# Binder variants against tyrosine recombinase XerC

Target, tyrosine recombinase XerC: MNYEEYDILDERKLKEPSEPIPEEKYLQFKYRVEEMSKKYPKRNLMLFQLGVATGYRTEDLVCLTVGEIKEALERGYFLIQEQKQFKSWKKKVANNRAYKGKRPPKRPAEIKKNLKKLLKEYIKNRNKSEYAFKSHKGNNYISAKSYSEFLADVAKDLGIEHIGGHSMRKTYAMRLYAATGDLEYVRKCLGHKSIETTKLYLGFTKKDREKAAEITDGKL

Starting minibinder: GEEELLKAYDKAMKQGEEILEKLNEHPGNKELQDIKYDLLDLGFDLIDAVNELVDPTEENMEKVEEKMEKLLKEINKARKKLEELR

Computed backbone of the complex, before any changes:
């Protein structure tokens, strides 16, 4: 096998892009997330439901504190700086004094009735300074990699392929499309960058965000 | 450059939306609905890759081009299957 053939097989042998959780298996998957958790079933379930409800990437959720969740509940929405874009922007600014690109905006996600109830119970009687999604080891939060591997293990148990941490965001996106038939709306909800999408993003209103939250909130 | 890439991206997404509308007309056809699922999944991957273009580099622009090529290939697959129904 030559190197170029190996590169093609690498794409197939390495972790493939995550897919949405098939809707017909969603409840089974959710139940299994809790069942297969050895030490932190409530943490793993809450993180799963939060990811599916909001579409935030796993890396942006795992580092949340209880205090940040309390603040979001009081406001009625999350307002999270997405780290992949932010870190890239910071590195560019640090490495290129001529760079004039703007800081990526924080992405809001509304909190509706069912998510609100789940979050309130999850943080009940917890100190605001502690991480919401604690690691077993040390005073830290679970890594996005570890959580992604856990979800992959759950999927493997159920015979579902191509599942990892990004699957929560894709399930969010798929549910939005299924409810609206509107790919442009889904692009807005995922946080767009394009010449035309930038113009459309300026029209992304609180009503649009509430609609996204309502679509996902009934299926947590 | 980035401007040309983003124009191609917007065009590809428009083509995707057009073909999805046609696939939505066949909800009972499992093969076409599987293609619709794959199109949506590829579309979400492309959206994320473009959103990660904070500062375009050769590497991240090539990633966008690769995902766009995969989406366009799946769009063509859908077109062929829809034509077979005529």
């Amino acid at each position: 096998m030559n190197y170029e053939e190996y590169d093609i097989l690498d794409e197939r042998k390495l972790k493939e892009p995550s897919e949405p959780i098939p809707e017909e298996k969603y409840l089974q998957f959710k139940y299994r997330v809790e069942e297969m958790s050895k030490k932190y079933p409530k943490r793993n379930l809450m993180l799963f439901q939060l990811g599916v409800a909001t579409g935030y990437r796993t890396e942006d959720l795992v580092c949340l504190t209880v205090g940040e969740i309390k603040e979001a509940l009081e406001r009625g929405y999350f307002l999270i700086q997405e780290q992949k874009q932010f870190k890239s922007w910071k590195k560019k600014v640090a490495n290129n004094r001529a760079y004039k690109g703007k800081r990526p905006p924080k992405r809001p996600a509304e909190i509706k009735k069912n998510l609100k109830k789940l979050l309130k119970e999850y943080i009940k009687n917890r100190n605001k300074s502690e991480y919401a999604f604690k690691s077993h080891k040390g005073n830290n939060y679970i890594s996005a990699k570890s959580y992604s591997e856990f979800l992959a293990d759950v999927a493997k148990d159920l015979g579902i392929e191509h599942i990892g941490g990004h699957s929560m965001r894709k399930t969010y996106a798929m549910r939005l499309y299924a409810a609206t038939g509107d790919l442009e709306y889904v692009r807005k909800c995922l946080g767009h960058k394009s010449i035309e999408t930038t113009k459309l993003y300026l029209g992304f209103t609180k009503k649009d965000r509430e609609k996204a939250a309502e679509i996902t909130d009934g299926k947590l | 450059g980035e401007e040309e890439l983003l124009k191609a991206y917007d065009k590809a997404m428009k083509q995707g939306e057009e073909i999805l509308e046609k696939l939505n007309e066949h909800p009972g056809n499992k093969e076409l609905q599987d293609i619709k699922y794959d199109l949506l999944d590829l579309g979400f991957d492309l959206i994320d890759a473009v959103n990660e273009l904070v500062d375009p580099t050769e590497e991240n622009m090539e990633k966008v081009e690769e995902k766009m090529e995969k989406l366009l290939k799946e769009i063509n697959k859908a077109r062929k299957k829809l034509e077979e129904l005529r």

All structures and binding outcomes here were predicted by computer, not measured.

## The helices facing target Tyr177 through Glu196

Step 1 was Y9D/E17F, in the binder's first helix. Tyr9 had rested against target Arg187 and Ser194, while Glu17 had touched target Leu183, close to the like-charged Asp182. The pair scored far below the start. Asp9 formed a salt bridge with Arg187, but Phe17 only grazed the target, so the loss of an aromatic contact may have gone uncompensated.

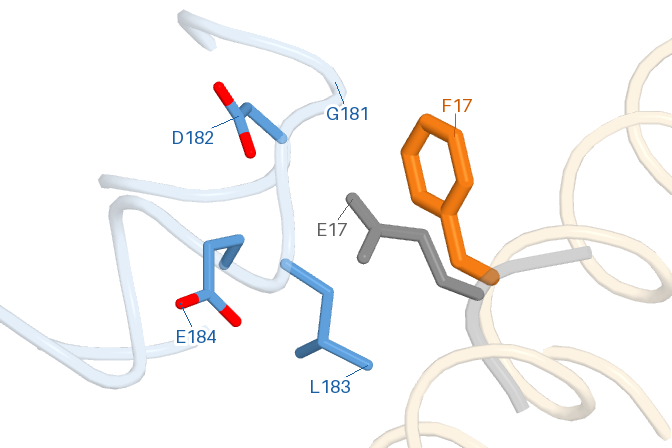
E17F beside target Asp182, Leu183 and Glu184, with the old side chain gray, the new one orange and target residues blue. Here and below, any dashes link polar atoms that lie close in one sampled model; the text follows the consensus of the predictions, so the two can differ.

In step 2, L40M replaced a helix 2 leucine lying against target Met174 and Tyr177. The modelled interaction got much weaker, with no reliable bound arrangement. Methionine is also hydrophobic, so this patch probably depended on leucine's compact, branched shape.

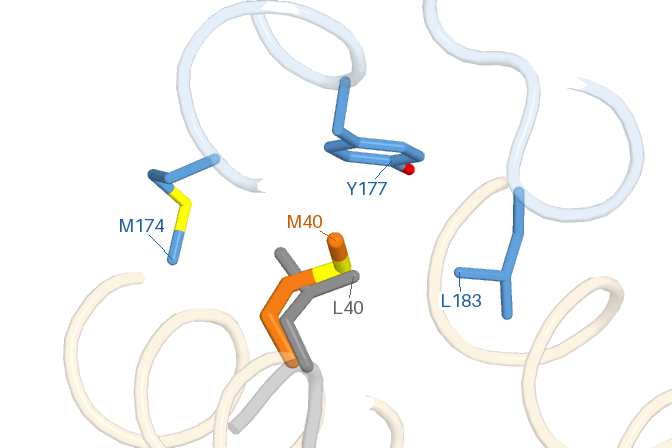
L40M with target Met174, Tyr177 and Leu183.

Step 3, D10R/E17Y, changed the glutamate beside target Leu183 along with binder Asp10, which had a salt bridge to target Arg187 and hydrogen bonds to Ser194 and the Glu196 backbone. It was expected to reduce affinity sharply, and the binder could not be placed with confidence. One arginine facing another was a plausible cause, though Tyr17 could have contributed.

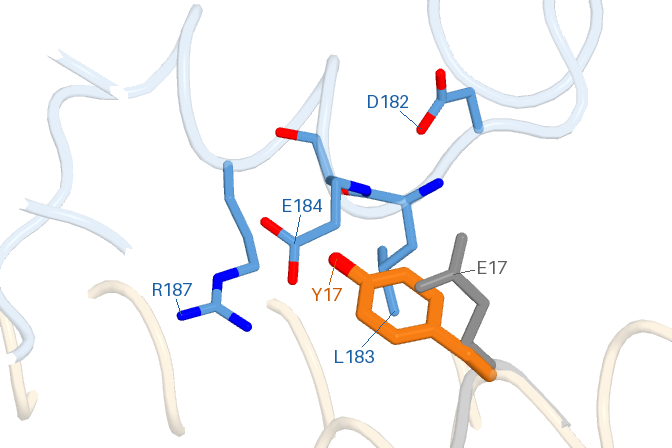
E17Y overlaid on the earlier design's pose, near target Asp182, Leu183 and Arg187.

Step 4 made L6T in helix 1, where leucine had contacted target Ser194 and Ile195. It scored below the start, which remained the incumbent. Thr6 held no steady contact, and the salt bridges from binder Glu2 and Asp10 to target Lys193 and Arg187 disappeared. The larger nonpolar side chain likely kept this end of the helix seated.

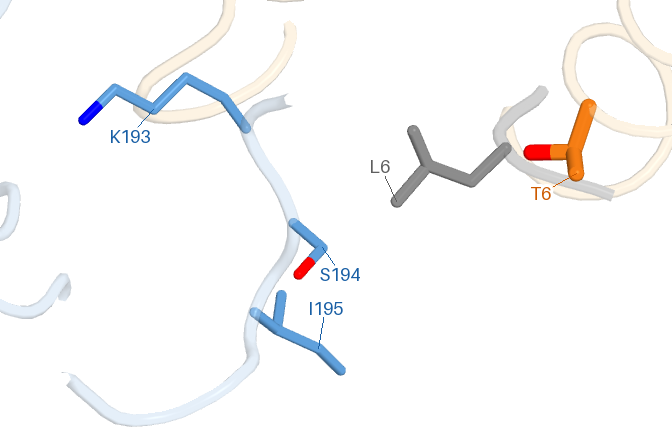
L6T next to target Lys193, Ser194 and Ile195.

## The end of helix 2, the loop and helix 3

E52K, step 5, reversed the charge of a helix 2 residue paired with target Arg57 and Lys84. Predicted binding fell steeply, and no dependable pose emerged. Lysine presumably turned attraction to those basic residues into repulsion.

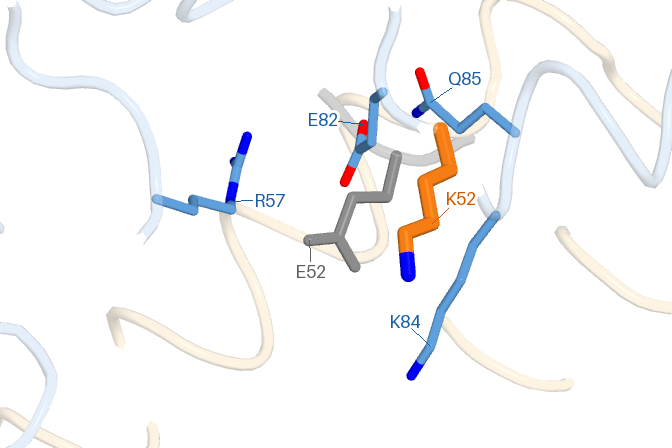
E52K among target Arg57, Glu82, Lys84 and Gln85.

Step 6 was I47Y, at a helix 2 isoleucine nestled against target Arg187 and Leu190. The variant scored far below the incumbent. Its placement was uncertain, but a tyrosine ring may have been too large for the space.

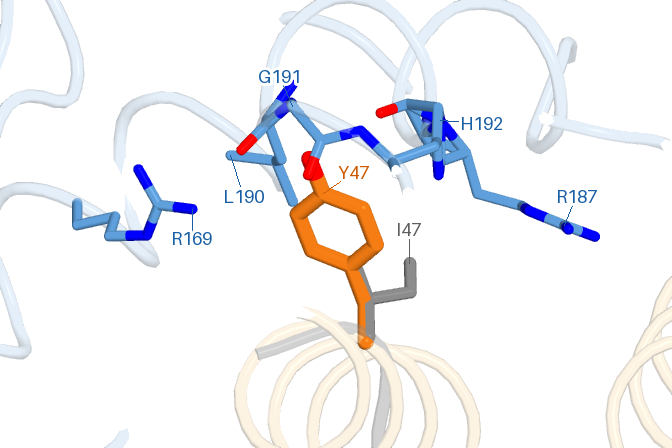
I47Y superimposed on the earlier design's pose, with target Arg169, Arg187 and Leu190.

In step 7, K70E altered a helix 3 lysine that had no lasting contact with the target. The prediction was essentially unchanged, and the mutation was not kept. Glu70 also stayed out of the interface, which probably explained why its charge mattered little.

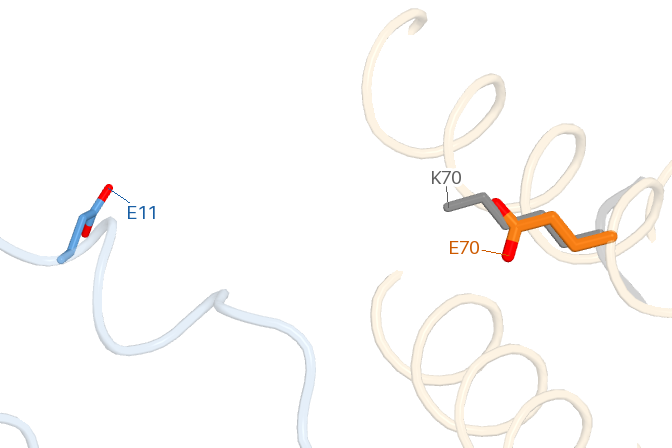
K70E with target Glu11.

Step 8 put L53E/D55W into the binder's loop. The Leu53 backbone had hydrogen-bonded to target Lys193, and Asp55 had formed a salt bridge with target Lys92. The modelled interaction became far weaker, leaving no trustworthy pose. Lost charge pairing or a disturbed loop could have been responsible, and neither mutation was tested alone.

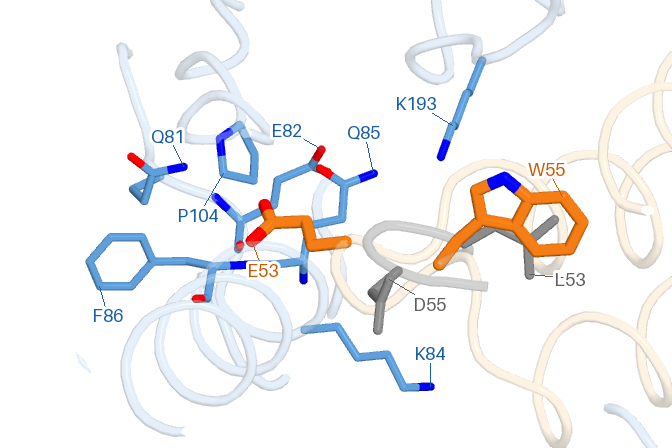
L53E/D55W laid onto the earlier design's pose, near target Lys84, Gln85, Pro104 and Lys193.

Step 9, N60E, changed a helix 3 asparagine with no steady partner on the target. It scored above the start and became the incumbent, so later variants carried it. Glu60 made no steady contact either. Elsewhere, binder Asn51, Glu52 and Val54 gained contacts with target Gly191, Arg57 and Lys92, respectively, while binder Asp55 lost its salt bridge. The contacts did not clearly explain the gain, though extra negative charge may have suited this basic surface.

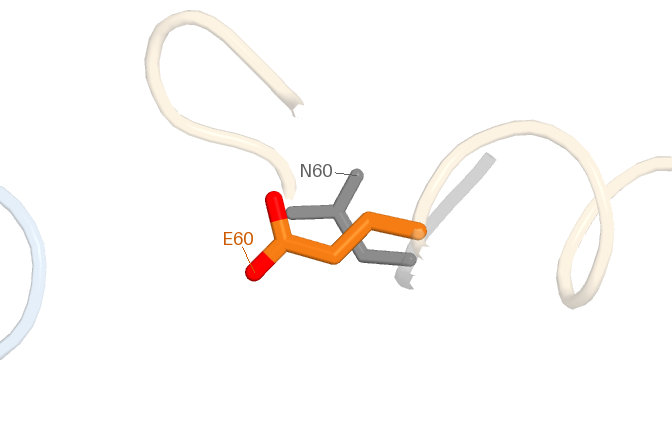
N60E, with no target residue near enough to draw.

## Around target Leu183 and Arg187

Step 10 tried I47L at the isoleucine touching target Arg187 and Leu190. This was expected to reduce affinity greatly. Leu47 kept Arg187 but lost Leu190, and binder Asp10, Met13 and Phe44 each lost a nearby contact. Since the two side chains are the same size, the position of the branch appeared to matter.

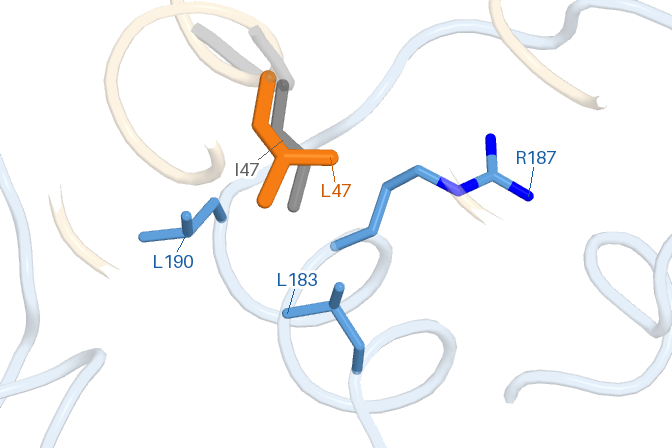
I47L beside target Leu183, Arg187 and Leu190.

Step 11, I47M/V54K, replaced that isoleucine together with a loop valine that had lain against target Gln85, Ser88 and Trp89. The result scored far below the incumbent. The binder shifted, Met47 touched target Leu183 and Arg187 but not Leu190, and Lys54 retained only a backbone hydrogen bond to target Lys92. Poorer packing at either site could have caused the drop.

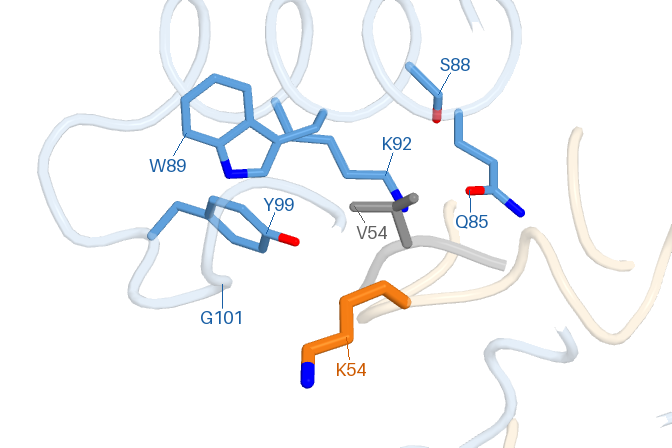
V54K with target Gln85, Ser88, Trp89 and Lys92.

Step 12 combined E17N/L71F. In the incumbent, Glu17 hydrogen-bonded to the backbone of target Leu183 and Glu184, while Leu71 in helix 3 had no stable target contact. The modelled interaction got weaker. In a shifted pose, Asn17 met target Glu196, Lys199 and Leu200, and Phe71 also touched Leu200. These contacts apparently did not repay the losses, which included the salt bridges of binder Glu2 and Asp10.

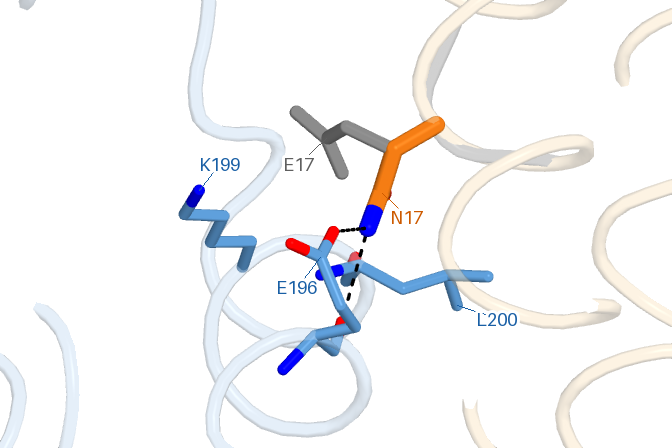
E17N near target Glu196, Lys199 and Leu200, with the old binder overlaid on the new pose.

Step 13 made E17F alone, removing the same glutamate from beside target Leu183. Predicted affinity dropped a long way, and no convincing pose was found. Phenylalanine's side chain cannot hydrogen-bond to the target backbone, a loss that probably outweighed any relief of repulsion from target Asp182. This mutation might therefore have been enough to cause the loss in step 1.

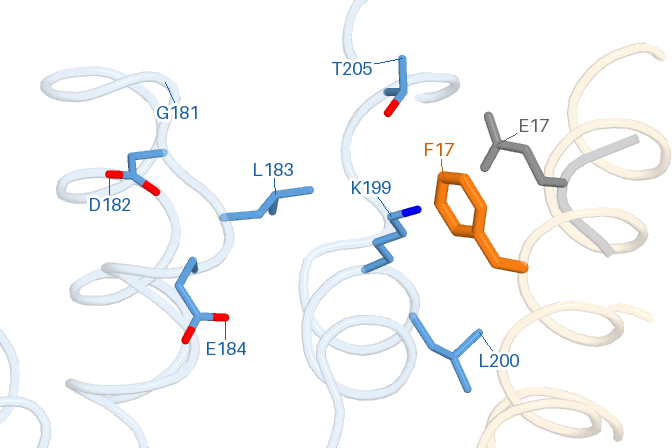
E17F with target residues including Asp182, Leu183, Glu184 and Leu200.

In step 14, N24Q lengthened a helix 1 side chain that hydrogen-bonded to target Tyr177. It scored about level with the incumbent and was not adopted. Gln24 preserved the bond and added some packing on the tyrosine, suggesting that either amide could serve.

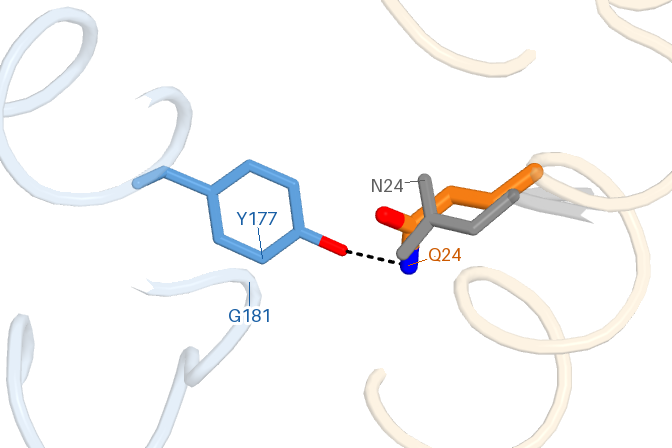
N24Q beside target Tyr177 and Gly181.

Step 15 joined E17F/I47M, changing the glutamate at target Leu183 and the isoleucine at target Arg187 and Leu190. Computed binding was much weaker, with no reliable pose to inspect. The result agreed with E17F alone, so it said little about Met47 itself.

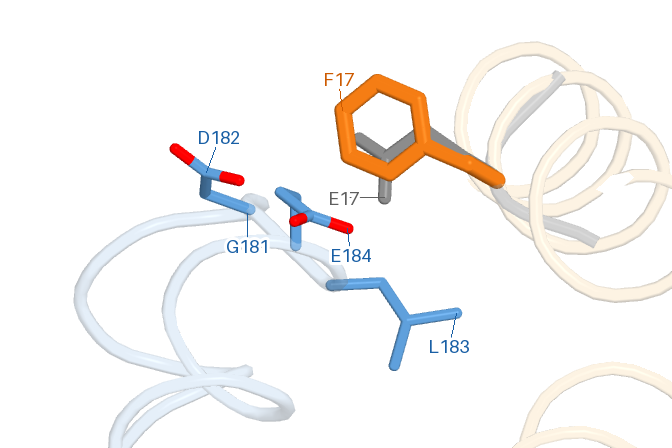
E17F placed on the earlier design's pose, with target Gly181 through Glu184.

## The basic patch around target Arg57 and Lys170

Step 16 was E2R/D48A. Binder Glu2 had paired with target Lys193, and Asp48 in helix 2 had formed salt bridges with target Arg57 and Arg169, plus a hydrogen bond to His166. The variant scored far below the incumbent, and its position on the target was unresolved. Both mutations took an acid away from basic partners, so either could have been costly.

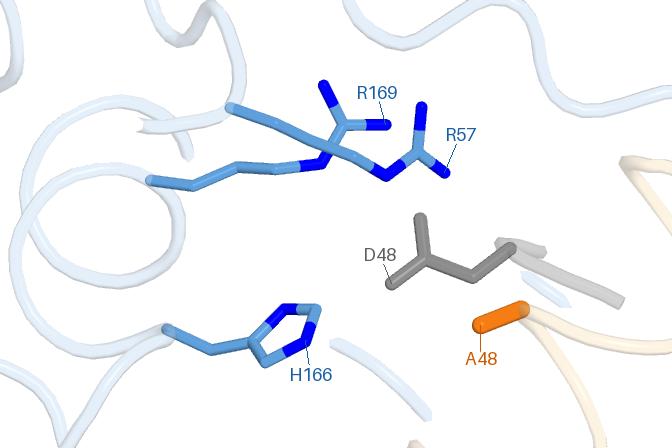
D48A with target Arg57, His166 and Arg169.

Step 17 introduced D41M/E52D in helix 2. Asp41 had paired with target Lys170 while sitting near the like-charged Glu19, and binder Glu52 had bridged target Arg57 and Lys84. The modelled interaction got much stronger, and both mutations were kept. Met41 settled against target Pro20, Asp52 retained both salt bridges, and binder Tyr37 and Phe44 gained packing on target Glu19 and Leu183, respectively. Replacing repulsion with a nonpolar contact may have helped, as may the shorter acid at position 52, but their effects were not separated.

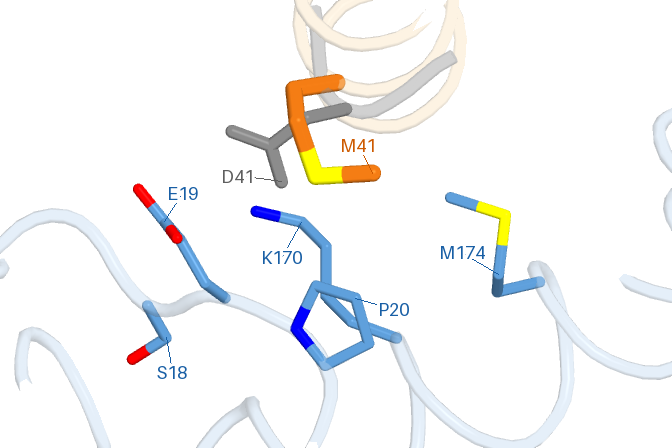
D41M near target Glu19, Pro20, Lys170 and Met174.

## The whole interface

The best design carried D41M/E52D/N60E and scored far above the start. In its model, binder Glu60 formed a salt bridge with target Lys92, a contact absent when that mutation first appeared.

Final sequence: GEEELLKAYDKAMKQGEEILEKLNEHPGNKELQDIKYDLLMLGFDLIDAVNDLVDPTEEEMEKVEEKMEKLLKEINKARKKLEELR

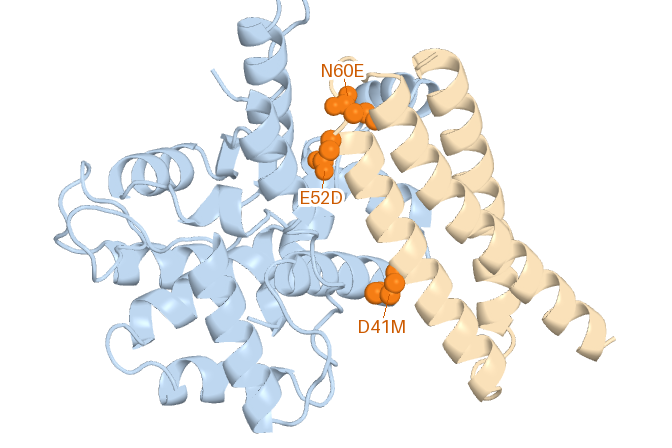
The final complex, with the target pale blue, the binder pale orange and side chains that differ from the start as orange spheres.

The predictions favored a closely fitted hydrophobic center on helix 2, with binder Leu40 against target Met174 and Tyr177, and binder Ile47 against target Arg187 and Leu190. Binder Phe44 packed between them but was never varied. At the edges, the models favored binder Leu6 on target Ile195 and, on evidence from paired mutations only, nonpolar side chains at binder positions 41 and 54.

Around that center, the predictions favored acids facing the target's basic residues: binder position 52 toward Arg57 and Lys84 and, less directly tested, position 48 toward Arg57 and Arg169 and position 10 toward Arg187. Glutamate was preferred at binder positions 17 and 60, while position 24 accepted either amide and position 70 either charge. The changes to avoid, by these predictions, were positive charges facing the basic patches, an aromatic ring at binder position 17, a small polar residue at 6, and even conservative reshaping of Leu40 or Ile47.